# Mutating a minibinder against a Streptococcus DegV family protein

The target is a DegV family protein from Streptococcus.

Target sequence: MKLAVITDSSAYLPQHLLHHDDLFILDIPIYIDGESYVEGKNLTHDEFYQKMAASKELPKTSQPNVAALEELLSGLTAKGYTHALGLFLSSGISGFYQNIQYLKDEFEGLTVEFPDSKITSAPLGMMVEDCLKWAGEGRLFDEIVANVQHQIDGTTAYIMVDDLNHLVKGGRLSNG

Starting binder sequence: RLPDLDPDPDDPPDIWIVQRDLEGRPKLQVRFDAARVRTTIEYADGIRVERGFDAILYELARRR

Folding the sequences together gives this model.
């Protein structure tokens, strides 16, 4: 079993992981004042902060390109991959999760899974890192998928609003 | 479970995330502050990393 782990640019991945041979990252475009950027490619964190301070408008994020994912997956078997695991921004944030499910059965010789991470940012990056670690330990694909699903189920996000009684995200209450 | 999981009442985050390991123990937490354009990540071993802006978290926080 050779596993490709695919994610998007919203995953705050540690620096040492960015060059992992088995990691593939789909870009999420960020639009600021009519210009398109990709965090970590042509927009640093400091540049983003400076643009927000100068901008009249809020940034608008998009989603990964479905055609780019399809093209990536179509090339994996030629590179010797037998399995692909895609972990992307939450289905609660973007329609991308739902839009890509049809790709799971499109590629002969490749076993593909797309769990709904239900998260973004550093927790998404941690799930990606853990999956790459488990693959490097020689764990089976079904075990890796079950492990990341268990981690997903144990991740809770809270969005704080002016009235905290209106919205609690993630389905779990804080111990507060 | 991370030590001191409760948000600071004097400086609450706009978004707060707790991620757990396979045994259900806290593994990391993320606090996002839109006004300061700051993401803070705290790992179970007490290491704390401050990051710059997260565009998706900013958009999500401003939507609410």
């Amino acid at each position: 079993m050779k596993l490709a782990v695919i994610t998007d640019s919203s995953a705050y991945l540690p620096q040492h992981l960015l060059h992992h041979d088995d990691l593939f990252i789909l870009d999420i475009p960020i639009y600021i004042d009519g210009e398109s950027y990709v965090e970590g490619k042509n927009l640093t964190h400091d540049e983003f902060y400076q643009k927000m301070a100068a901008s009249k408008e809020l940034p608008k994020t998009s989603q990964p390109n479905v055609a780019a994912l399809e093209e990536l997956l179509s090339g994996l078997t030629a590179k010797g991959y037998t399995h692909a695991l895609g972990l992307f921004l939450s289905s609660g944030i973007s329609g991308f999760y739902q839009n890509i499910q049809y790709l799971k059965d499109e590629f002969e010789g490749l076993t593909v899974e797309f769990p709904d991470s239900k998260i973004t940012s550093a927790p998404l990056g941690m799930m990606v890192e853990d999956c790459l670690k488990w693959a490097g330990e020689g764990r089976l694909f079904d075990e890796i998928v079950a492990n990341v699903q268990h981690q997903i189920d144990g991740t809770t996000a809270y969005i704080m609003v002016d009235d905290l009684n209106h919205l609690v995200k993630g389905g779990r209450l804080s111990n507060g | 479970r991370l030590p001191d999981l409760d948000p600071d009442p004097d400086d609450p985050p706009d978004i707060w995330i707790v991620q757990r390991d396979l045994e259900g123990r806290p593994k990391l937490q993320v606090r996002f502050d839109a006004a300061r354009v700051r993401t803070t990540i705290e790992y179970a071993d007490g290491i704390r990393v401050e990051r710059g802006f997260d565009a998706i978290l900013y958009e999500l926080a401003r939507r609410r």

All structures and mutation effects here are inferred from computational predictions, not measured.

## Strand 3 and the helix

The first design makes V37I in the starting binder, our initial template, and the predicted change in binding is essentially none. V37, on strand 3, rests against target Y49. Isoleucine also reaches target F48 and M52 and makes a backbone hydrogen bond to H45, but extra contacts need not mean a better interface. The template keeps valine.

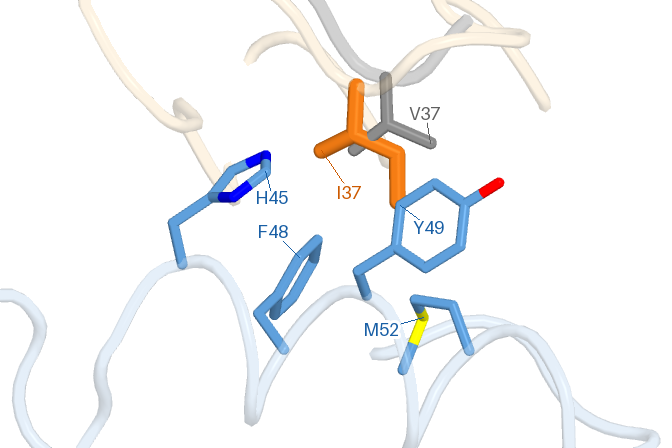
V37I beside target H45, F48, Y49 and M52, with the old side chain gray, the new one orange and target residues blue. Dashes in these pictures mark polar contacts in a single prediction; some don't hold up in repeat predictions, and the text doesn't count them.

For this binder, Y58D is predicted to be binding-neutral. The helix tyrosine lies against target P59, which aspartate only grazes, so that ring contact seems dispensable. The template is unchanged.

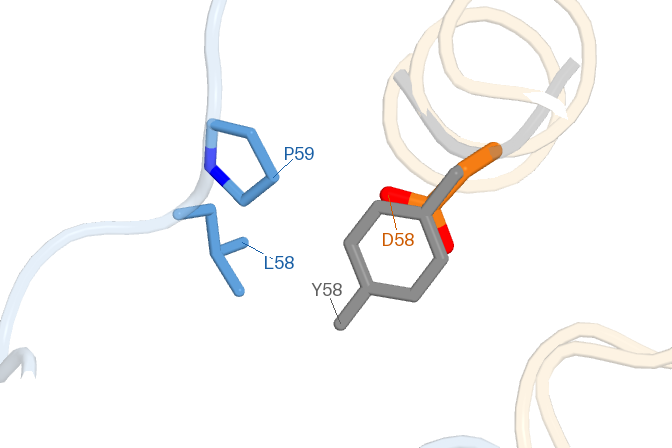
Y58D beside target L58 and P59.

## Strands 1 and 2

Combining V18P, Q19S and E59D gives a large predicted affinity loss. Binder V18, on strand 1, pairs its backbone with target T156. Proline, which has no amide hydrogen, loses that bond and leans on target Y158. Serine at 19 still touches target P123 but gives up the hydrogen bond to its backbone and the contacts with M126, Q151 and T155. In the helix, D59 bonds to target T61 but no longer to its backbone. Broken strand pairing is a plausible cause, though no mutation is isolated here.

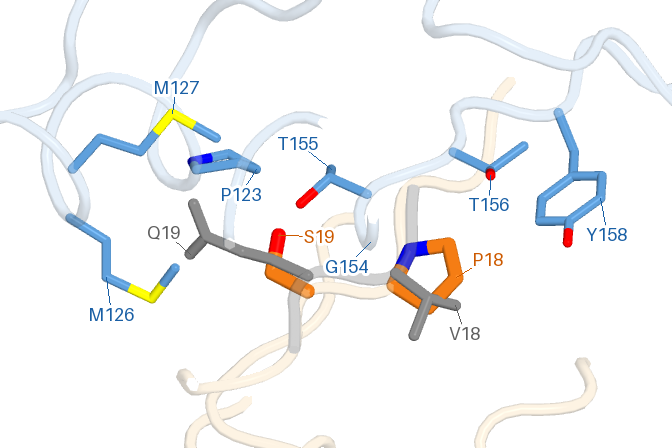
Q19S and V18P with target P123, M126, T155, T156 and Y158.

The K27Y variant is expected to leave the binder about as able to bind. On strand 2, lysine touches target M126 and forms a salt bridge with D130. Tyrosine keeps both partners, substituting a hydrogen bond for the salt bridge, so the positive charge appears unnecessary. The mutation is not kept.

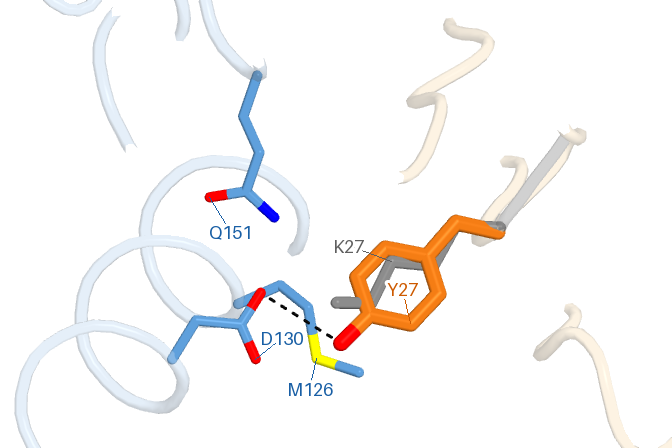
K27Y near target M126, D130 and Q151.

With D14V, the predicted change in binding is a decrease. Both residues pair backbone to backbone with target M160, so the contacts do not explain the drop. Aspartate stays.

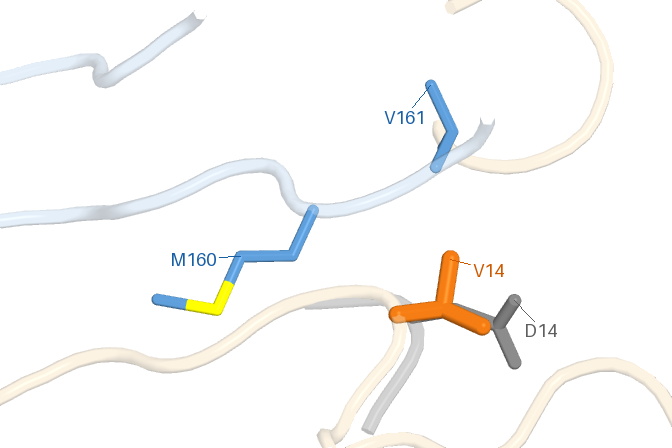
D14V beside target M160 and V161.

Together, V18I, L22A and R62F are predicted to hinder binding. Binder I18 preserves the pairing with target T156 and adds contact with Y158, while F62 touches target L58 as arginine does. The conspicuous loss is in the loop after strand 1, where L22 nestles against target W134, N147 and H150 and alanine makes no lasting contact. Uncovering that patch probably costs something, although the other mutations may contribute.

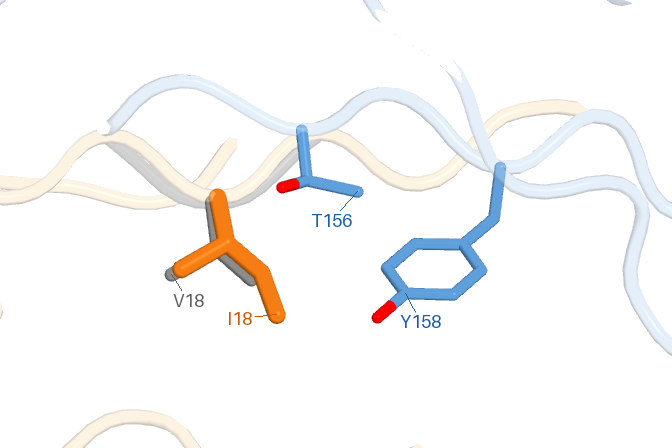
V18I beside target T156 and Y158.

Q19L comes out at predicted affinity parity. Leucine cannot make glutamine's hydrogen bond to the target P123 backbone, but it stays against P123 and M126 and trades Q151 and T155 for M127. Hydrophobic packing may compensate for the lost bond. The template is still the starting sequence.

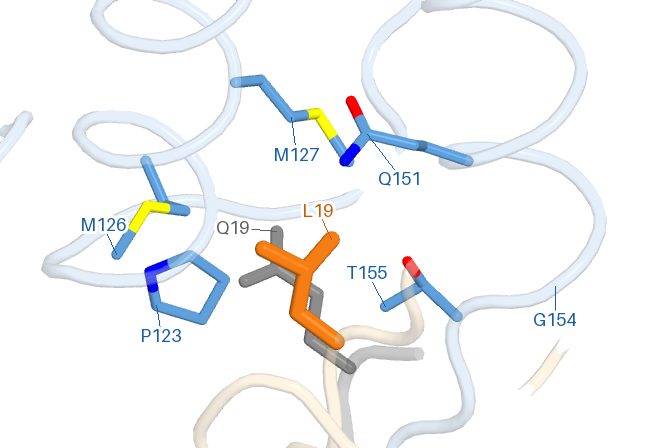
Q19L among target P123, M126, M127, Q151 and T155.

The K27Q variant is expected to leave the binder better able to bind, and it becomes the template. Glutamine replaces the salt bridge to target D130 with a hydrogen bond. Tyrosine also bonds to D130 without a gain, so that bond alone is no explanation. A compact, neutral side chain may simply sit more comfortably beside target M126.

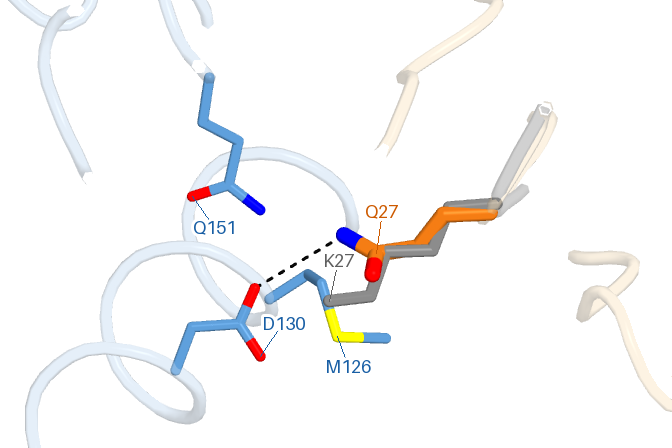
K27Q near target M126, D130 and Q151.

For I17Y, the computed change in binding is a large decrease. Isoleucine fits among target I119, P123 and A157. Tyrosine keeps these neighbors and reaches T120, but binder Q19 loses touch with target Q151 and T155. The ring is probably too bulky or polar for this hydrophobic site, and I17 stays.

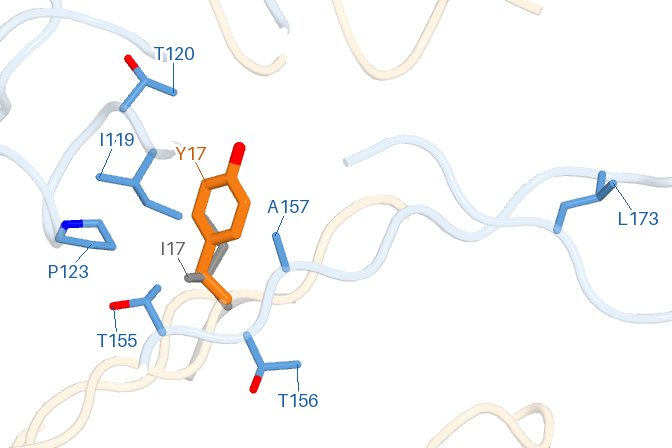
I17Y among target I119, T120, P123 and A157.

## The periphery and the face of the sheet

For this binder, D6G, I47R and R62E together are predicted to help binding, and all three join Q27 in the template. Loop position 6 has no stable target contact before or after. On strand 4, R47 just brushes target P14 and M126, where isoleucine makes no lasting contact, and E62 keeps arginine's contact with target L58. Elsewhere, binder P7 and P12 now meet target L167 and M160 respectively, and binder R20 pairs with the target G154 backbone. The benefit may be indirect and cannot be assigned to one mutation.

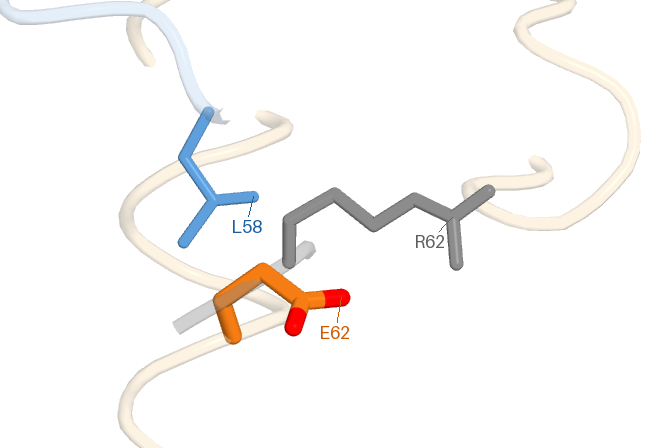
R62E beside target L58.

I41K brings a large predicted affinity loss against the new template. On strand 3, either side chain touches target Y12 and A122, but lysine puts a charge into a largely nonpolar spot, probably at a cost in desolvation. The recently gained contacts of binder P12 and R20 also disappear.

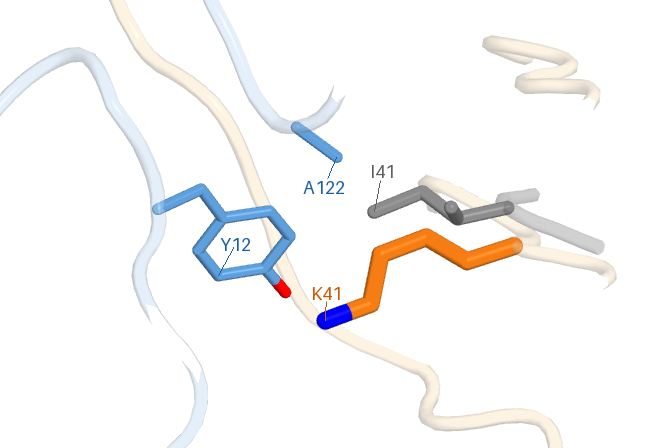
I41K beside target Y12 and A122.

The design with D14E, I41M and L60I is expected to be less able to bind. Binder E14 retains the backbone pairing with target M160, and M41 still touches target Y12 and A122. In the helix, I60 keeps target I93 but loses leucine's contact with L173. Even conservative swaps alter shape and reach, though which one matters here is unresolved. None is kept.

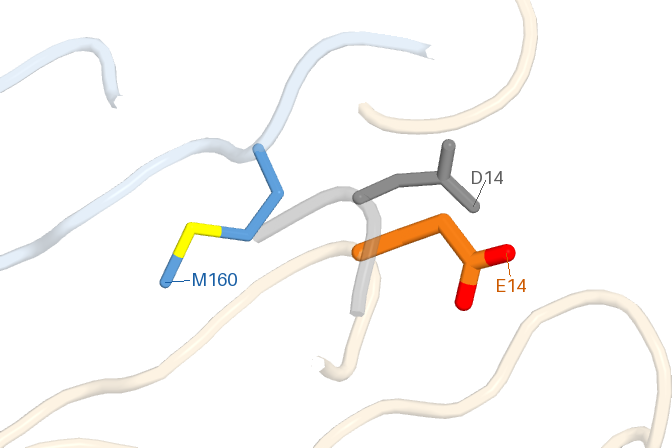
D14E beside target M160.

For L22D, V37A and F53Y combined, predicted binding decreases. Binder A37 and Y53 maintain the contacts with target Y49 and F48 respectively. Aspartate at 22, however, leaves target W134 and N147 and only skims H150. As with L22A, removing the leucine accompanies a worse result, which suggests that it matters, but neither design changes it alone.

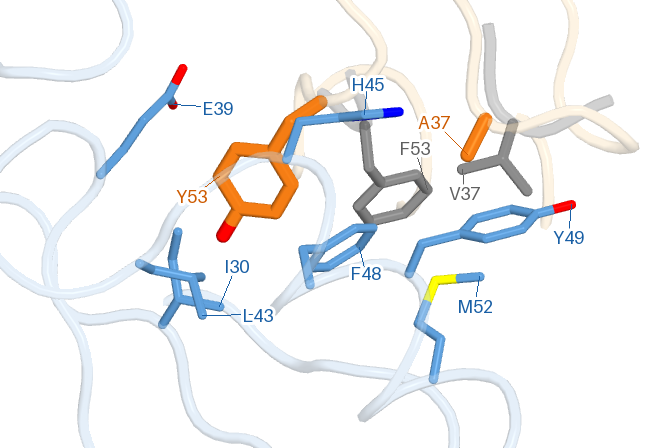
F53Y and V37A near target I30, H45, F48 and Y49.

## Strand 1 and the helix

W16V is predicted to hinder binding. Binder W16 both pairs with the backbone of target Y158 and packs against that residue. Valine preserves only the pairing, suggesting that the large ring contributes in its own right.

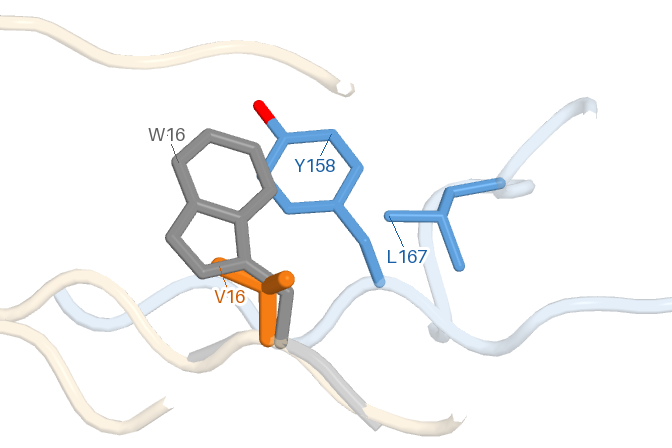
W16V beside target Y158 and L167.

W16R gives a predicted affinity loss as well. Arginine retains both the pairing and the packing with target Y158, so contact alone is insufficient, and tryptophan's broad aromatic face probably suits the tyrosine better. Both replacements also cost binder L57 its contact with target T120. W16 stays.

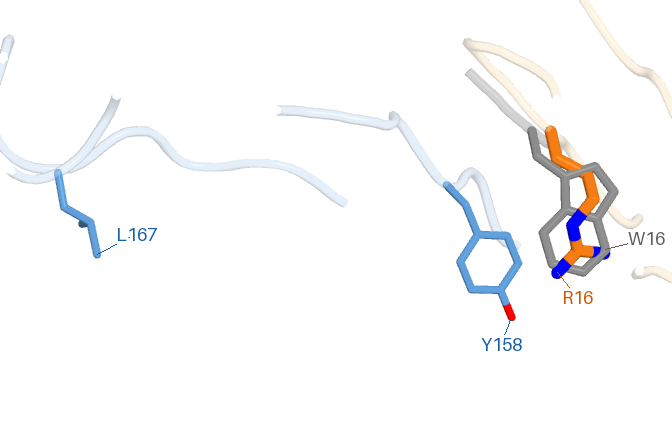
W16R beside target Y158 and L167.

The variant with I15W, I17H and R47Y is expected to leave the binder far less able to bind. Binder positions 15 and 47 lose their already faint contacts, and H17 keeps target I119 and P123 while exchanging A157 for T155. The whole binder shifts, and its Q19 loses the bond to the target P123 backbone. This fits the poor tolerance for a polar ring seen with I17Y, although the other mutations could share the blame.

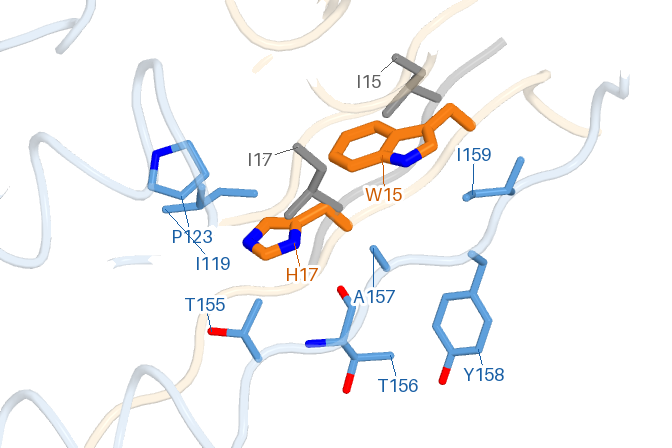
I17H and I15W with target I119, P123, T155, A157 and Y158.

For I56W, the predicted change in binding is negligible. The helix isoleucine contacts target S10, T61 and I93. Tryptophan gives up I93, adds target I28, I30, L89 and T120, and hydrogen-bonds to E39. Meanwhile, binder A55 and L57 lose target I30 and T120 respectively, so the ring may partly be taking over its neighbors' work. The template keeps isoleucine.

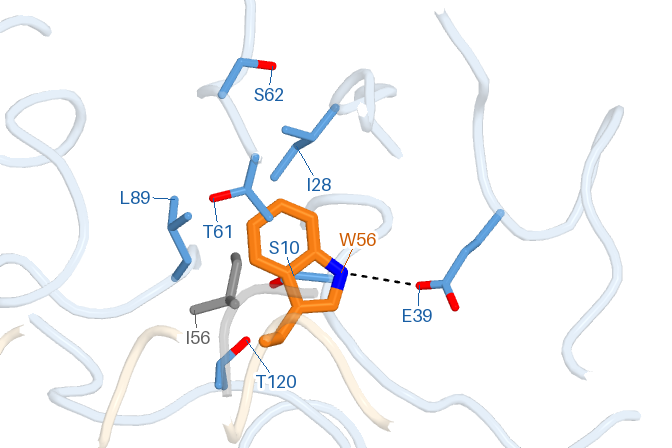
I56W among target S10, I28, E39, T61, L89 and T120.

## The whole interface

The best design carries D6G, K27Q, I47R and R62E. It is predicted to bind far better than the start, with a confidently modelled interface.

Final binder sequence: RLPDLGPDPDDPPDIWIVQRDLEGRPQLQVRFDAARVRTTIEYADGRRVERGFDAILYELAERR

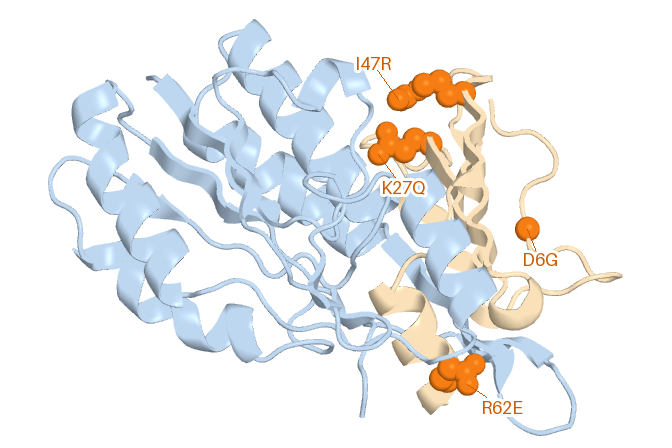
The final complex, with the target pale blue, the binder pale orange and side chains that differ from the start as orange spheres.

The predictions favor a binder strand whose positions 14, 16, 18 and 20 pair with the backbone of target M160, Y158, T156 and G154. Around it, they prefer aspartate at 14, tryptophan at 16 against target Y158, and isoleucine at 17 and 41 for the nonpolar surface around target P123 and A122. Leucine at 22, covering target W134, is probably valuable too. Glutamine is the best residue tried at 27, while 19 accepts glutamine or leucine.

Binder positions 37, 56 and 58 tolerate the single mutations tried, and extra bulk at 37 or 56 brings no predicted gain. The predictions argue against a polar ring at 17, lysine at 41 and trading W16 for a small or charged residue. Less certainly, they also disfavor proline in the pairing strand and a small or acidic residue at 22.